The site on this methylated-DNA--[protein]-cysteine S-methyltransferase from Actinomycetes poses a mixed chemical problem. It is rich in arginines, whose charged tips call for polar partners and whose long stems can accept nonpolar packing. Between them lie glycines, alanines and serines, which leave backbone within reach but offer little side chain to grip. The binder is a helical miniprotein of 76 residues.

Target sequence: MHAEYGFVSTPDGQFCVVTDSMTHKILASGWTENVSELVGLIHRDLRPLSMREAEVSLSIQNVISAYYDGRFARILTVPLLQQATDFRMSVWSALRRIPSGSPVSYATLARMSGHEGAVRAAASACANNPVALFVPCHRVIRSDGSYGGFRYGLAVKRSLLTREVAHNK

Starting binder: MEEELTEEDFEHLYEILDIHEETAEELDEEFYEWYMKEQGKAMKKGATAKEQLELLKRSIKRWRKRQAEKEKEEKQ

All structures and changes in binding described here are computed predictions, unconfirmed by measurement. Each design makes replacements in the best binder so far, called the baseline, and is compared with it.

## Design 1

Leu13His, Glu30Gln and Met36Tyr together have a roughly neutral predicted effect on binding. In the binder's first helix, histidine rests on target Gly40 as leucine does. In the second, position 30 only grazes target Arg142 with either side chain. Tyrosine at 36 keeps methionine's packing on target Ala127 and Arg151 and adds a hydrogen bond to the Ala127 backbone, but gives up Gly149 and Phe150. These gains and losses may cancel. The starting binder remains the baseline.

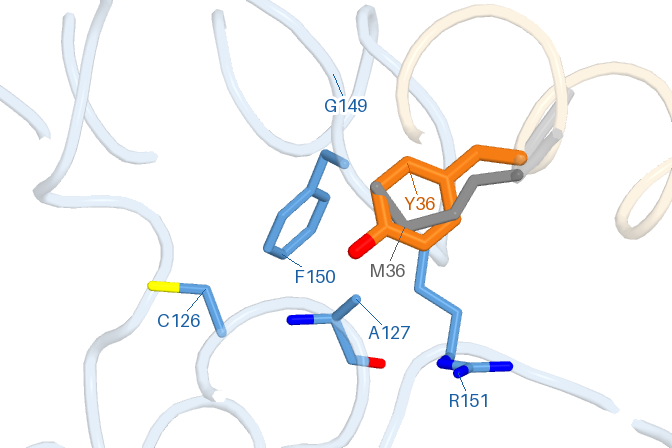
Met36Tyr, with the old side chain gray, the new one orange, and target residues including Ala127, Phe150 and Arg151 blue. The close-ups each come from a single predicted structure, whose polar contacts are dashed; some don't hold up in repeat predictions, and the text doesn't count them.

## Design 2

With Glu2Val and Met36Phe, the binder is predicted to bind more strongly than the baseline. Phenylalanine lies against target Ala127, Phe150 and Arg151, though it loses methionine's contact with Gly149. Elsewhere, binder Leu17 stops packing against target Leu41. Position 2, in the opening loop, hardly meets the target before or after. The likelier source of the gain is therefore the rigid ring, which suits an aromatic neighbour and an arginine stem, although neither replacement is tested alone. Both are carried forward.

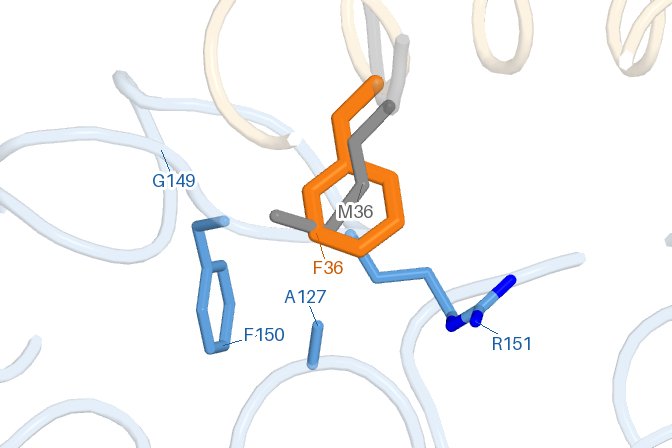
Met36Phe beside target Ala127, Gly149, Phe150 and Arg151.

## Design 3

The variant with Leu13Val, Phe36Tyr and Met43Leu is predicted to be strongly affinity-lowering. It has no reliable bound structure, so only the old contacts are available. Binder Leu13 covers target Val39 and Gly40, the ring at 36 meets target Phe150, and Met43 in the second helix lies on target Asn34 and Glu37. Shorter, branched side chains at 13 and 43 may fail to reach their partners. Design 2 remains the baseline.

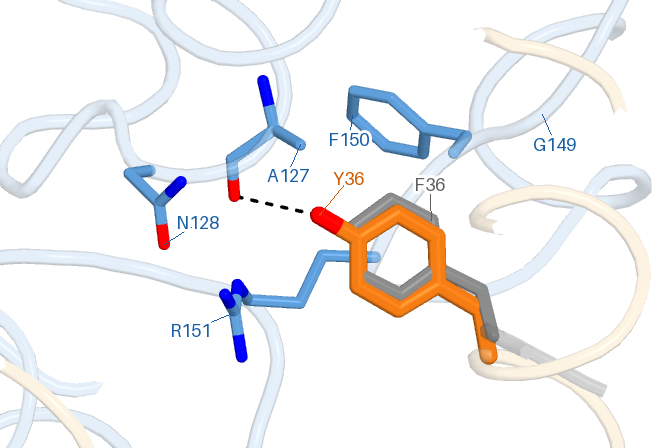
Phe36Tyr near target Ala127, Asn128, Phe150 and Arg151.

## Design 4

The predicted effect of Leu17Lys, Tyr32Arg and Glu33His is highly unfavorable for binding. In the baseline, binder Tyr32 hydrogen-bonds to target Ser124, binder Glu33 forms a salt bridge with target Arg142, and binder Leu17 sits loosely near target Arg44 and Arg88. The variant cannot be placed with confidence. Adding positive charges and removing a negative one opposite these arginines plausibly causes repulsion, and the replacements are dropped.

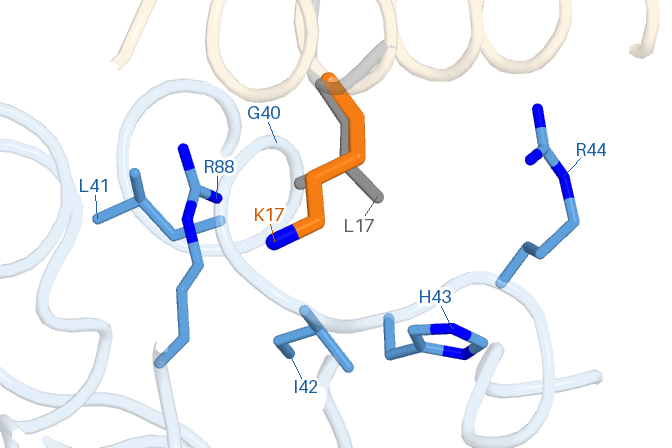
Leu17Lys laid onto the baseline pose, near target Gly40, Arg44 and Arg88.

## Design 5

A binder carrying Glu7Gln, Phe10Leu and Glu33Asp is expected to bind more weakly than the baseline. Glutamine at 7 loses the salt bridge to target Arg47. Leucine at 10 only brushes target Val39, whereas phenylalanine packs against both Val39 and Arg47. Aspartate at 33 keeps the bridge to target Arg142 and adds a hydrogen bond to the backbone of target Gly149. The cost thus appears to lie in the first helix. Nothing is carried forward.

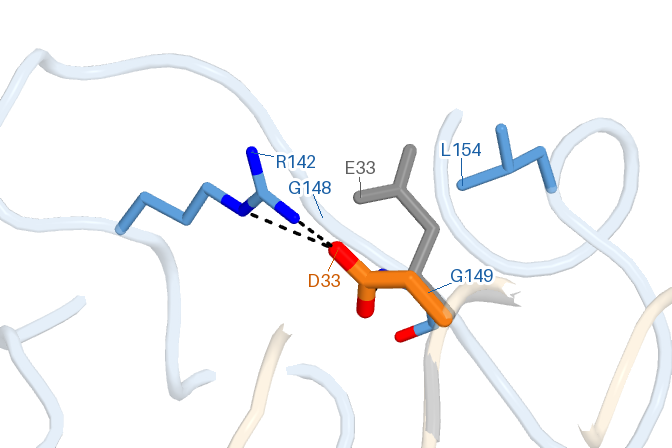
Glu33Asp with target Arg142, Gly148 and Gly149.

## Design 6

Leu13Val, Glu21Lys and Phe36Trp are modelled as sharply affinity-lowering, and no dependable pose emerges. Tryptophan may be too large for phenylalanine's place against target Ala127, Phe150 and Arg151. Lysine reverses the charge of a first-helix residue lying near target Arg88. Valine at 13 also appears in design 3, which casts suspicion on it without isolating it. The baseline stands.

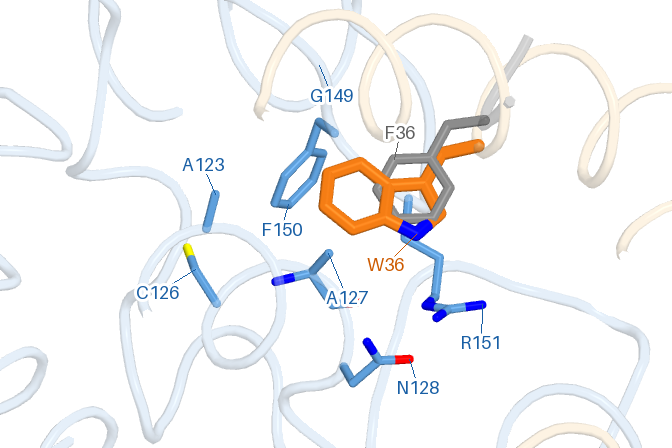
Phe36Trp laid onto the baseline pose, with target Ala127, Phe150 and Arg151.

## Design 7

Leu13Gln, Glu25Met and Gln52Ser have a very unfavorable computed effect on binding. The new contacts are uncertain. In the baseline, Gln52 reaches from the binder's third helix to hydrogen-bond with target Ser36, a distance serine may not span. Glutamine at 13 offers an amide where leucine offers hydrocarbon to target Val39 and Gly40. Binder Glu25 only skirts target Arg120 and Ala121, though its charge could still matter. None of these is kept.

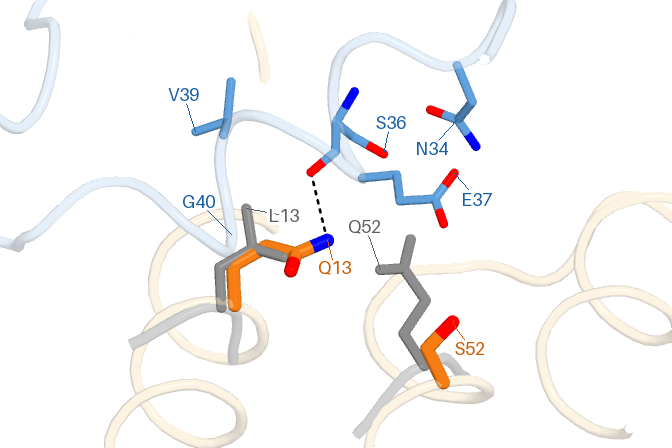
Leu13Gln and Gln52Ser near target Ser36, Val39 and Gly40.

## Design 8

With Phe10Leu and His12Tyr, predicted binding is weaker than the baseline's. Leucine retains contact with target Arg47 but loses Val39, while position 12 has no steady target partner as either residue. The simplest inference is that leucine cannot cover the surface that the phenyl ring spans. The baseline is unchanged.

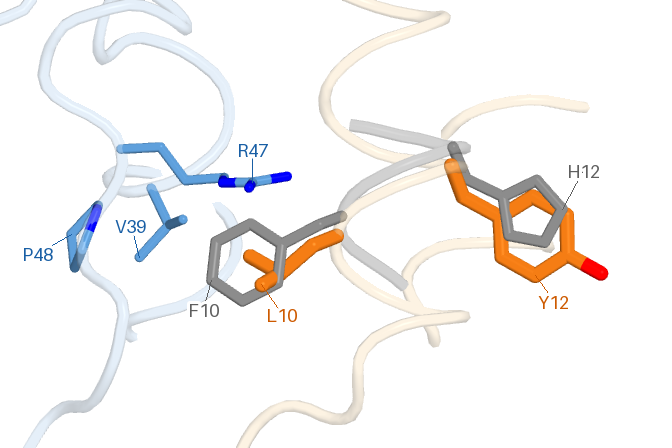
Phe10Leu and His12Tyr with target Val39, Arg47 and Pro48.

## Design 9

The variant pairing Phe10Leu with Tyr14Phe is predicted to lower affinity greatly. In the baseline these positions, a helical turn apart, both lean on target Arg47, and the tyrosine also meets target Arg44. The drop exceeds that of design 8, suggesting a role for the tyrosine hydroxyl. The baseline contacts do not explain that role, and the variant gives no trustworthy pose. It is set aside.

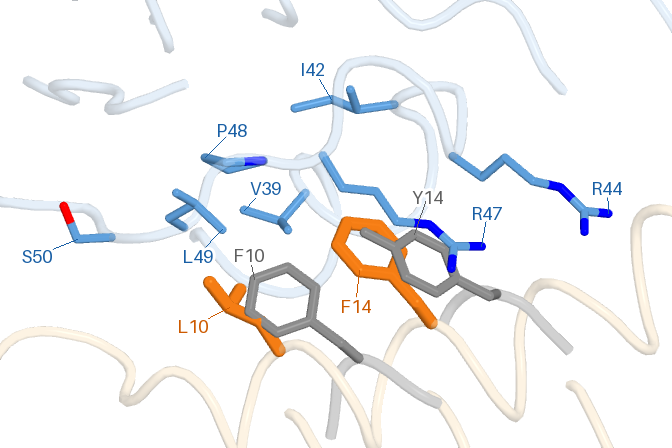
Tyr14Phe and Phe10Leu with target Val39, Arg44, Arg47 and Pro48.

## Design 10

The modelled effect of Glu7Tyr, Ala24Phe and Glu29Val is strongly unfavorable for binding. Binder Ala24 approaches target Ala121 closely enough for a hydrogen bond between their backbones, so a phenyl ring there may not fit. The other replacements remove the acids that pair with target Arg47 and rest on target Tyr106. With the bound arrangement unresolved, crowding and lost charge are both possible causes. Design 2 stays the baseline.

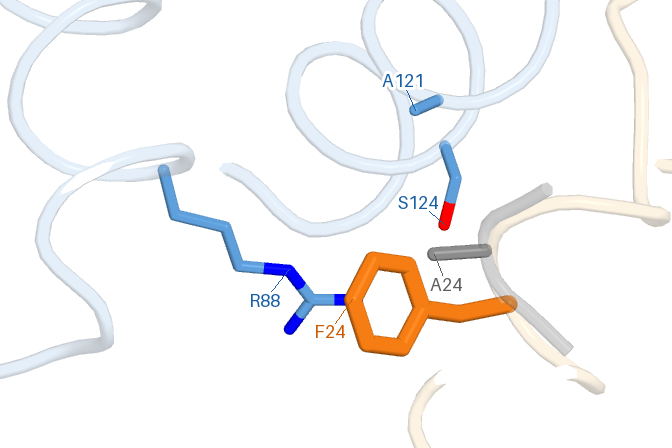
Ala24Phe laid onto the baseline pose, beside target Arg88, Ala121 and Ser124.

## Design 11

With Phe10Leu and His20Tyr, the binder is computed to bind more weakly than the baseline. Tyrosine at 20, in the first helix, keeps the packing on target Asn128, adds target Leu41 and hydrogen-bonds to target Arg151, but the backbone bond to target Arg88 disappears. Leucine at 10 scarcely reaches target Val39.

Other contacts along the helix change too. Binder Leu13 trades target Gly40 for Ser36, and binder Tyr14 trades target Arg44 for Val39. Binder Glu21 gains a salt bridge to target Arg44, while binder Glu7 loses its bridge to target Arg47. The new contacts apparently do not repay the losses, and neither replacement is kept.

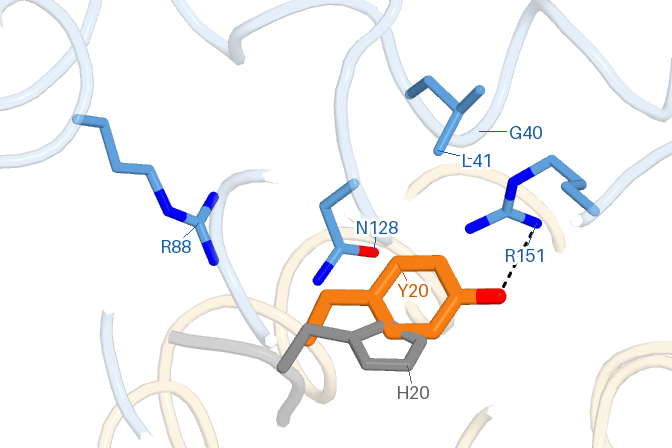
His20Tyr among target Leu41, Arg88, Asn128 and Arg151.

## Design 12

Phe10Val with Asp18Val is predicted to be severely affinity-lowering. Valine at 10 has much less reach than the ring spanning target Val39 and Arg47, and valine at 18 cannot reproduce aspartate's salt bridge to target Arg44. No convincing complex results, perhaps because the first helix loses packing and charge pairing at once. The baseline holds.

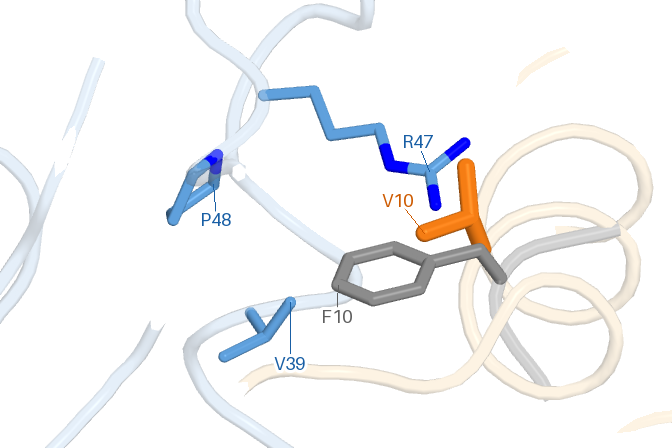
Phe10Val laid onto the baseline pose, with target Val39, Arg47 and Pro48.

## Design 13

Glu30Ile and Gln52Met are expected to be highly unfavorable for binding. Methionine lacks the amide with which binder Gln52 bonds to target Ser36, and isoleucine removes a negative charge at the fringe of target Arg142. The variant's placement is uncertain. Design 1 loses the same charge at little net cost, while design 7 also replaces Gln52 and fares badly, so position 52 is the stronger suspect. Both replacements are dropped.

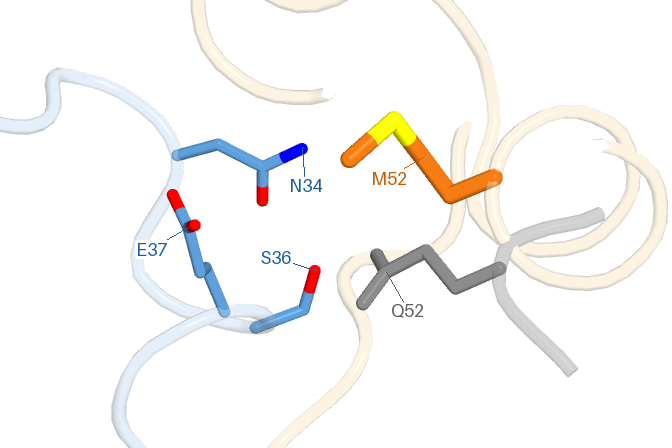
Gln52Met laid onto the baseline pose, near target Asn34, Ser36 and Glu37.

## Design 14

A binder with Tyr14Arg, Glu25Asp and Met43Leu is predicted to bind far more weakly than the baseline, and it settles into no clear pose. Arginine at 14 would put a positive charge where the tyrosine lies on target Arg44 and Arg47. Leucine at 43 may fit target Asn34 and Glu37 less well than flexible methionine, while the replacement at peripheral position 25 preserves charge. The contributions cannot be separated, and none of the replacements is retained.

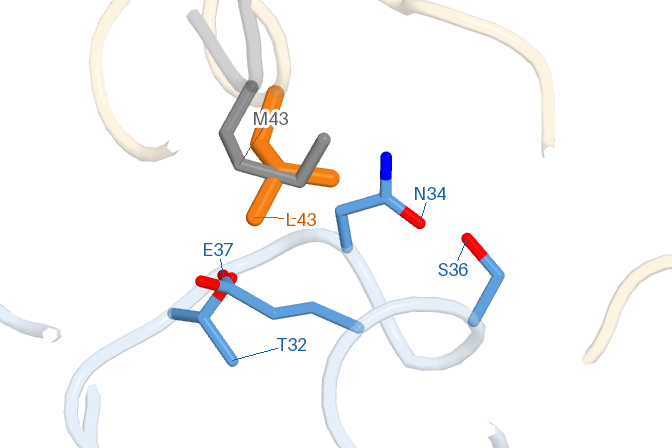
Met43Leu laid onto the baseline pose, beside target Asn34, Ser36 and Glu37.

## Design 15

The variant with Leu13Ser, Ala47Asn and Trp63Glu is modelled as strongly affinity-lowering. Serine gives up leucine's packing on target Val39 and Gly40, leaving only a glancing contact with the glycine. Position 47, in a binder loop, loses its backbone hydrogen bond to target Asn34. Position 63 loses a marginal contact with target Arg120, and exchanging a large aromatic for an acid in the third helix might also disturb the fold. Design 2 is still the baseline.

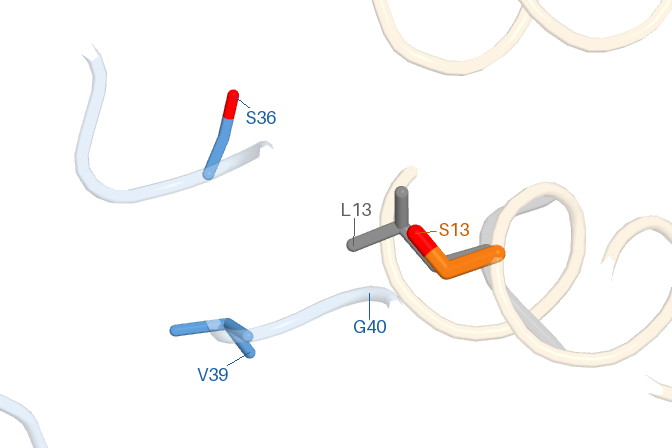
Leu13Ser with target Ser36, Val39 and Gly40.

## Design 16

The predicted effect of Phe10Leu, Leu17Ala and Glu33Asp is favorable for binding. Leucine at 17 makes only slight contacts, whereas alanine forms a backbone-to-backbone hydrogen bond with target Gly40, suggesting that a small side chain lets the helix draw closer. Leucine at 10 again just brushes target Val39. Aspartate at 33 keeps the bridge to target Arg142 and exchanges packing on target Gly148 and Gly149 for a bond to the Gly149 backbone.

Binder Leu13 moves from target Gly40 to Ser36, and binder Glu7 loses target Arg47. Binder Tyr14 leaves target Arg44, meets target Val39 and hydrogen-bonds to the backbone of target Pro48. Design 5 shares the replacements at 10 and 33 yet fares worse, which points to Leu17Ala, although Glu7Gln clouds that comparison. All three replacements enter the baseline.

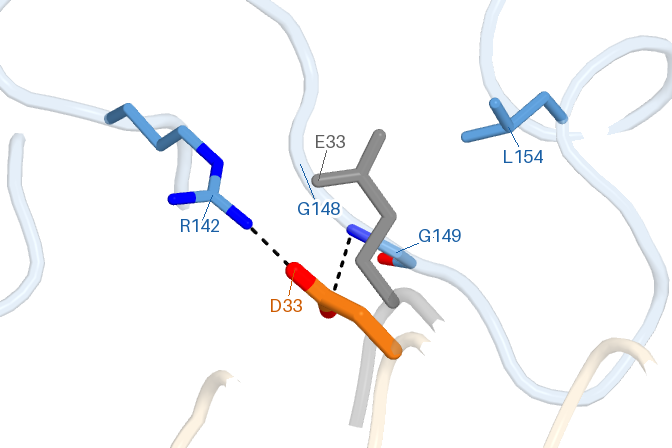
Glu33Asp beside target Arg142, Gly148, Gly149 and Leu154.

## Design 17

With Val2Ser, Leu10Phe and Asp33Glu, the binder is predicted to bind more strongly than the new baseline. The restored phenylalanine packs against target Val39 and now Met51. Glutamate at 33 keeps the bridge to target Arg142, trading the bond to target Gly149 for packing on Gly148. Serine at 2 has no steady partner. Binder Tyr14 loses target Val39, and binder Asp28 loses its salt bridge to target Arg120. The ring's broader packing is a plausible, though not isolated, reason for the gain. This design becomes the baseline.

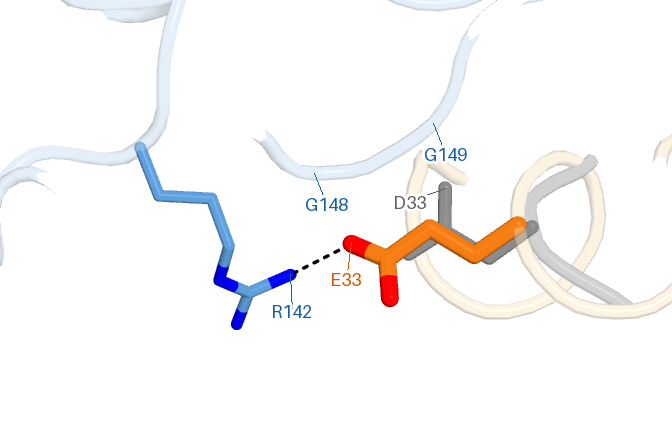
Asp33Glu with target Arg142, Gly148 and Gly149.

## Design 18

His20Leu, Glu26His and Glu29Ser are computed to be strongly affinity-lowering. Binder His20 hydrogen-bonds to target Asn128, packs against it and makes a backbone bond with target Arg88, while leucine merely skims both. Histidine at 26 loses the backbone bond with target Arg120 and removes an acid near it. Serine at 29 gains a hydrogen bond to target Arg142, and packing on target Gly40 passes from binder Ile16 to Ala17. The lost polar contacts seem to outweigh these gains, and the baseline stays.

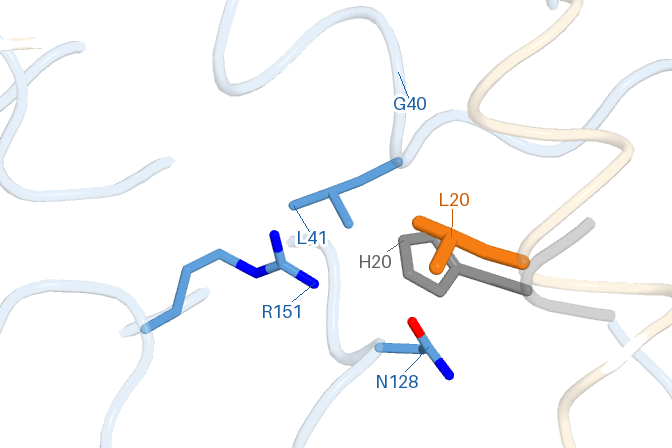
His20Leu near target Gly40, Leu41, Asn128 and Arg151.

## The resulting binder

Design 17 is the best overall, with a confidently modelled interface and far better predicted binding than the start. Its net replacements are Glu2Ser, Leu17Ala and Met36Phe.

Final binder: MSEELTEEDFEHLYEIADIHEETAEELDEEFYEWYFKEQGKAMKKGATAKEQLELLKRSIKRWRKRQAEKEKEEKQ

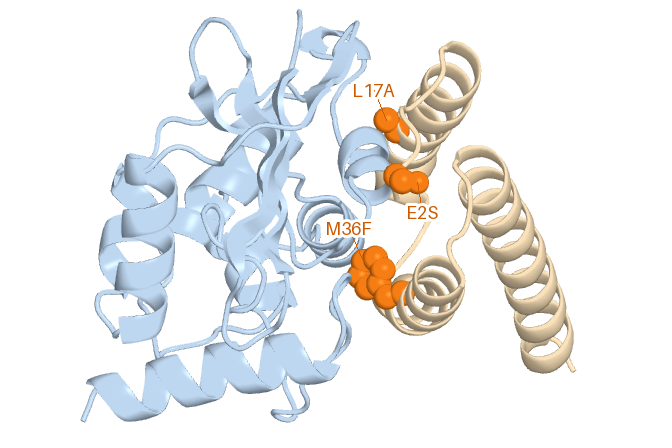
The whole final complex, with the target pale blue, the binder pale orange and the side chains that differ from the start as orange spheres.

## What this target wants

Along the binder's first helix, the predictions favor phenylalanine at 10 against target Val39 and Met51, leucine at 13 over target Ser36, Val39 and Gly40, and a small residue at 17 that allows backbone contact with that glycine. Polar contacts complete this face: tyrosine at 14 for target Arg47 and Pro48, aspartate at 18 for target Arg44, and histidine at 20 for target Asn128. Alanine at 24 and glutamate at 26 supply backbone bonds with target Ser124 and Arg120.

On the second helix, they favor tyrosine at 32 for target Ser124 and Asn128, an acid at 33 for target Arg142, and phenylalanine at 36 against target Ala127, Phe150 and Arg151. Methionine at 43 covers target Asn34 and Glu37, and glutamine at 52 in the third helix bonds to target Ser36.

Because every design combines replacements, each preference is an inference. With that limit, the predictions argue against new positive charges facing the target's arginines, shorter side chains at 10, 13 or 43, bulk at 24, anything larger than phenylalanine at 36, and loss of the hydrogen-bonding groups at 14, 20 and 52.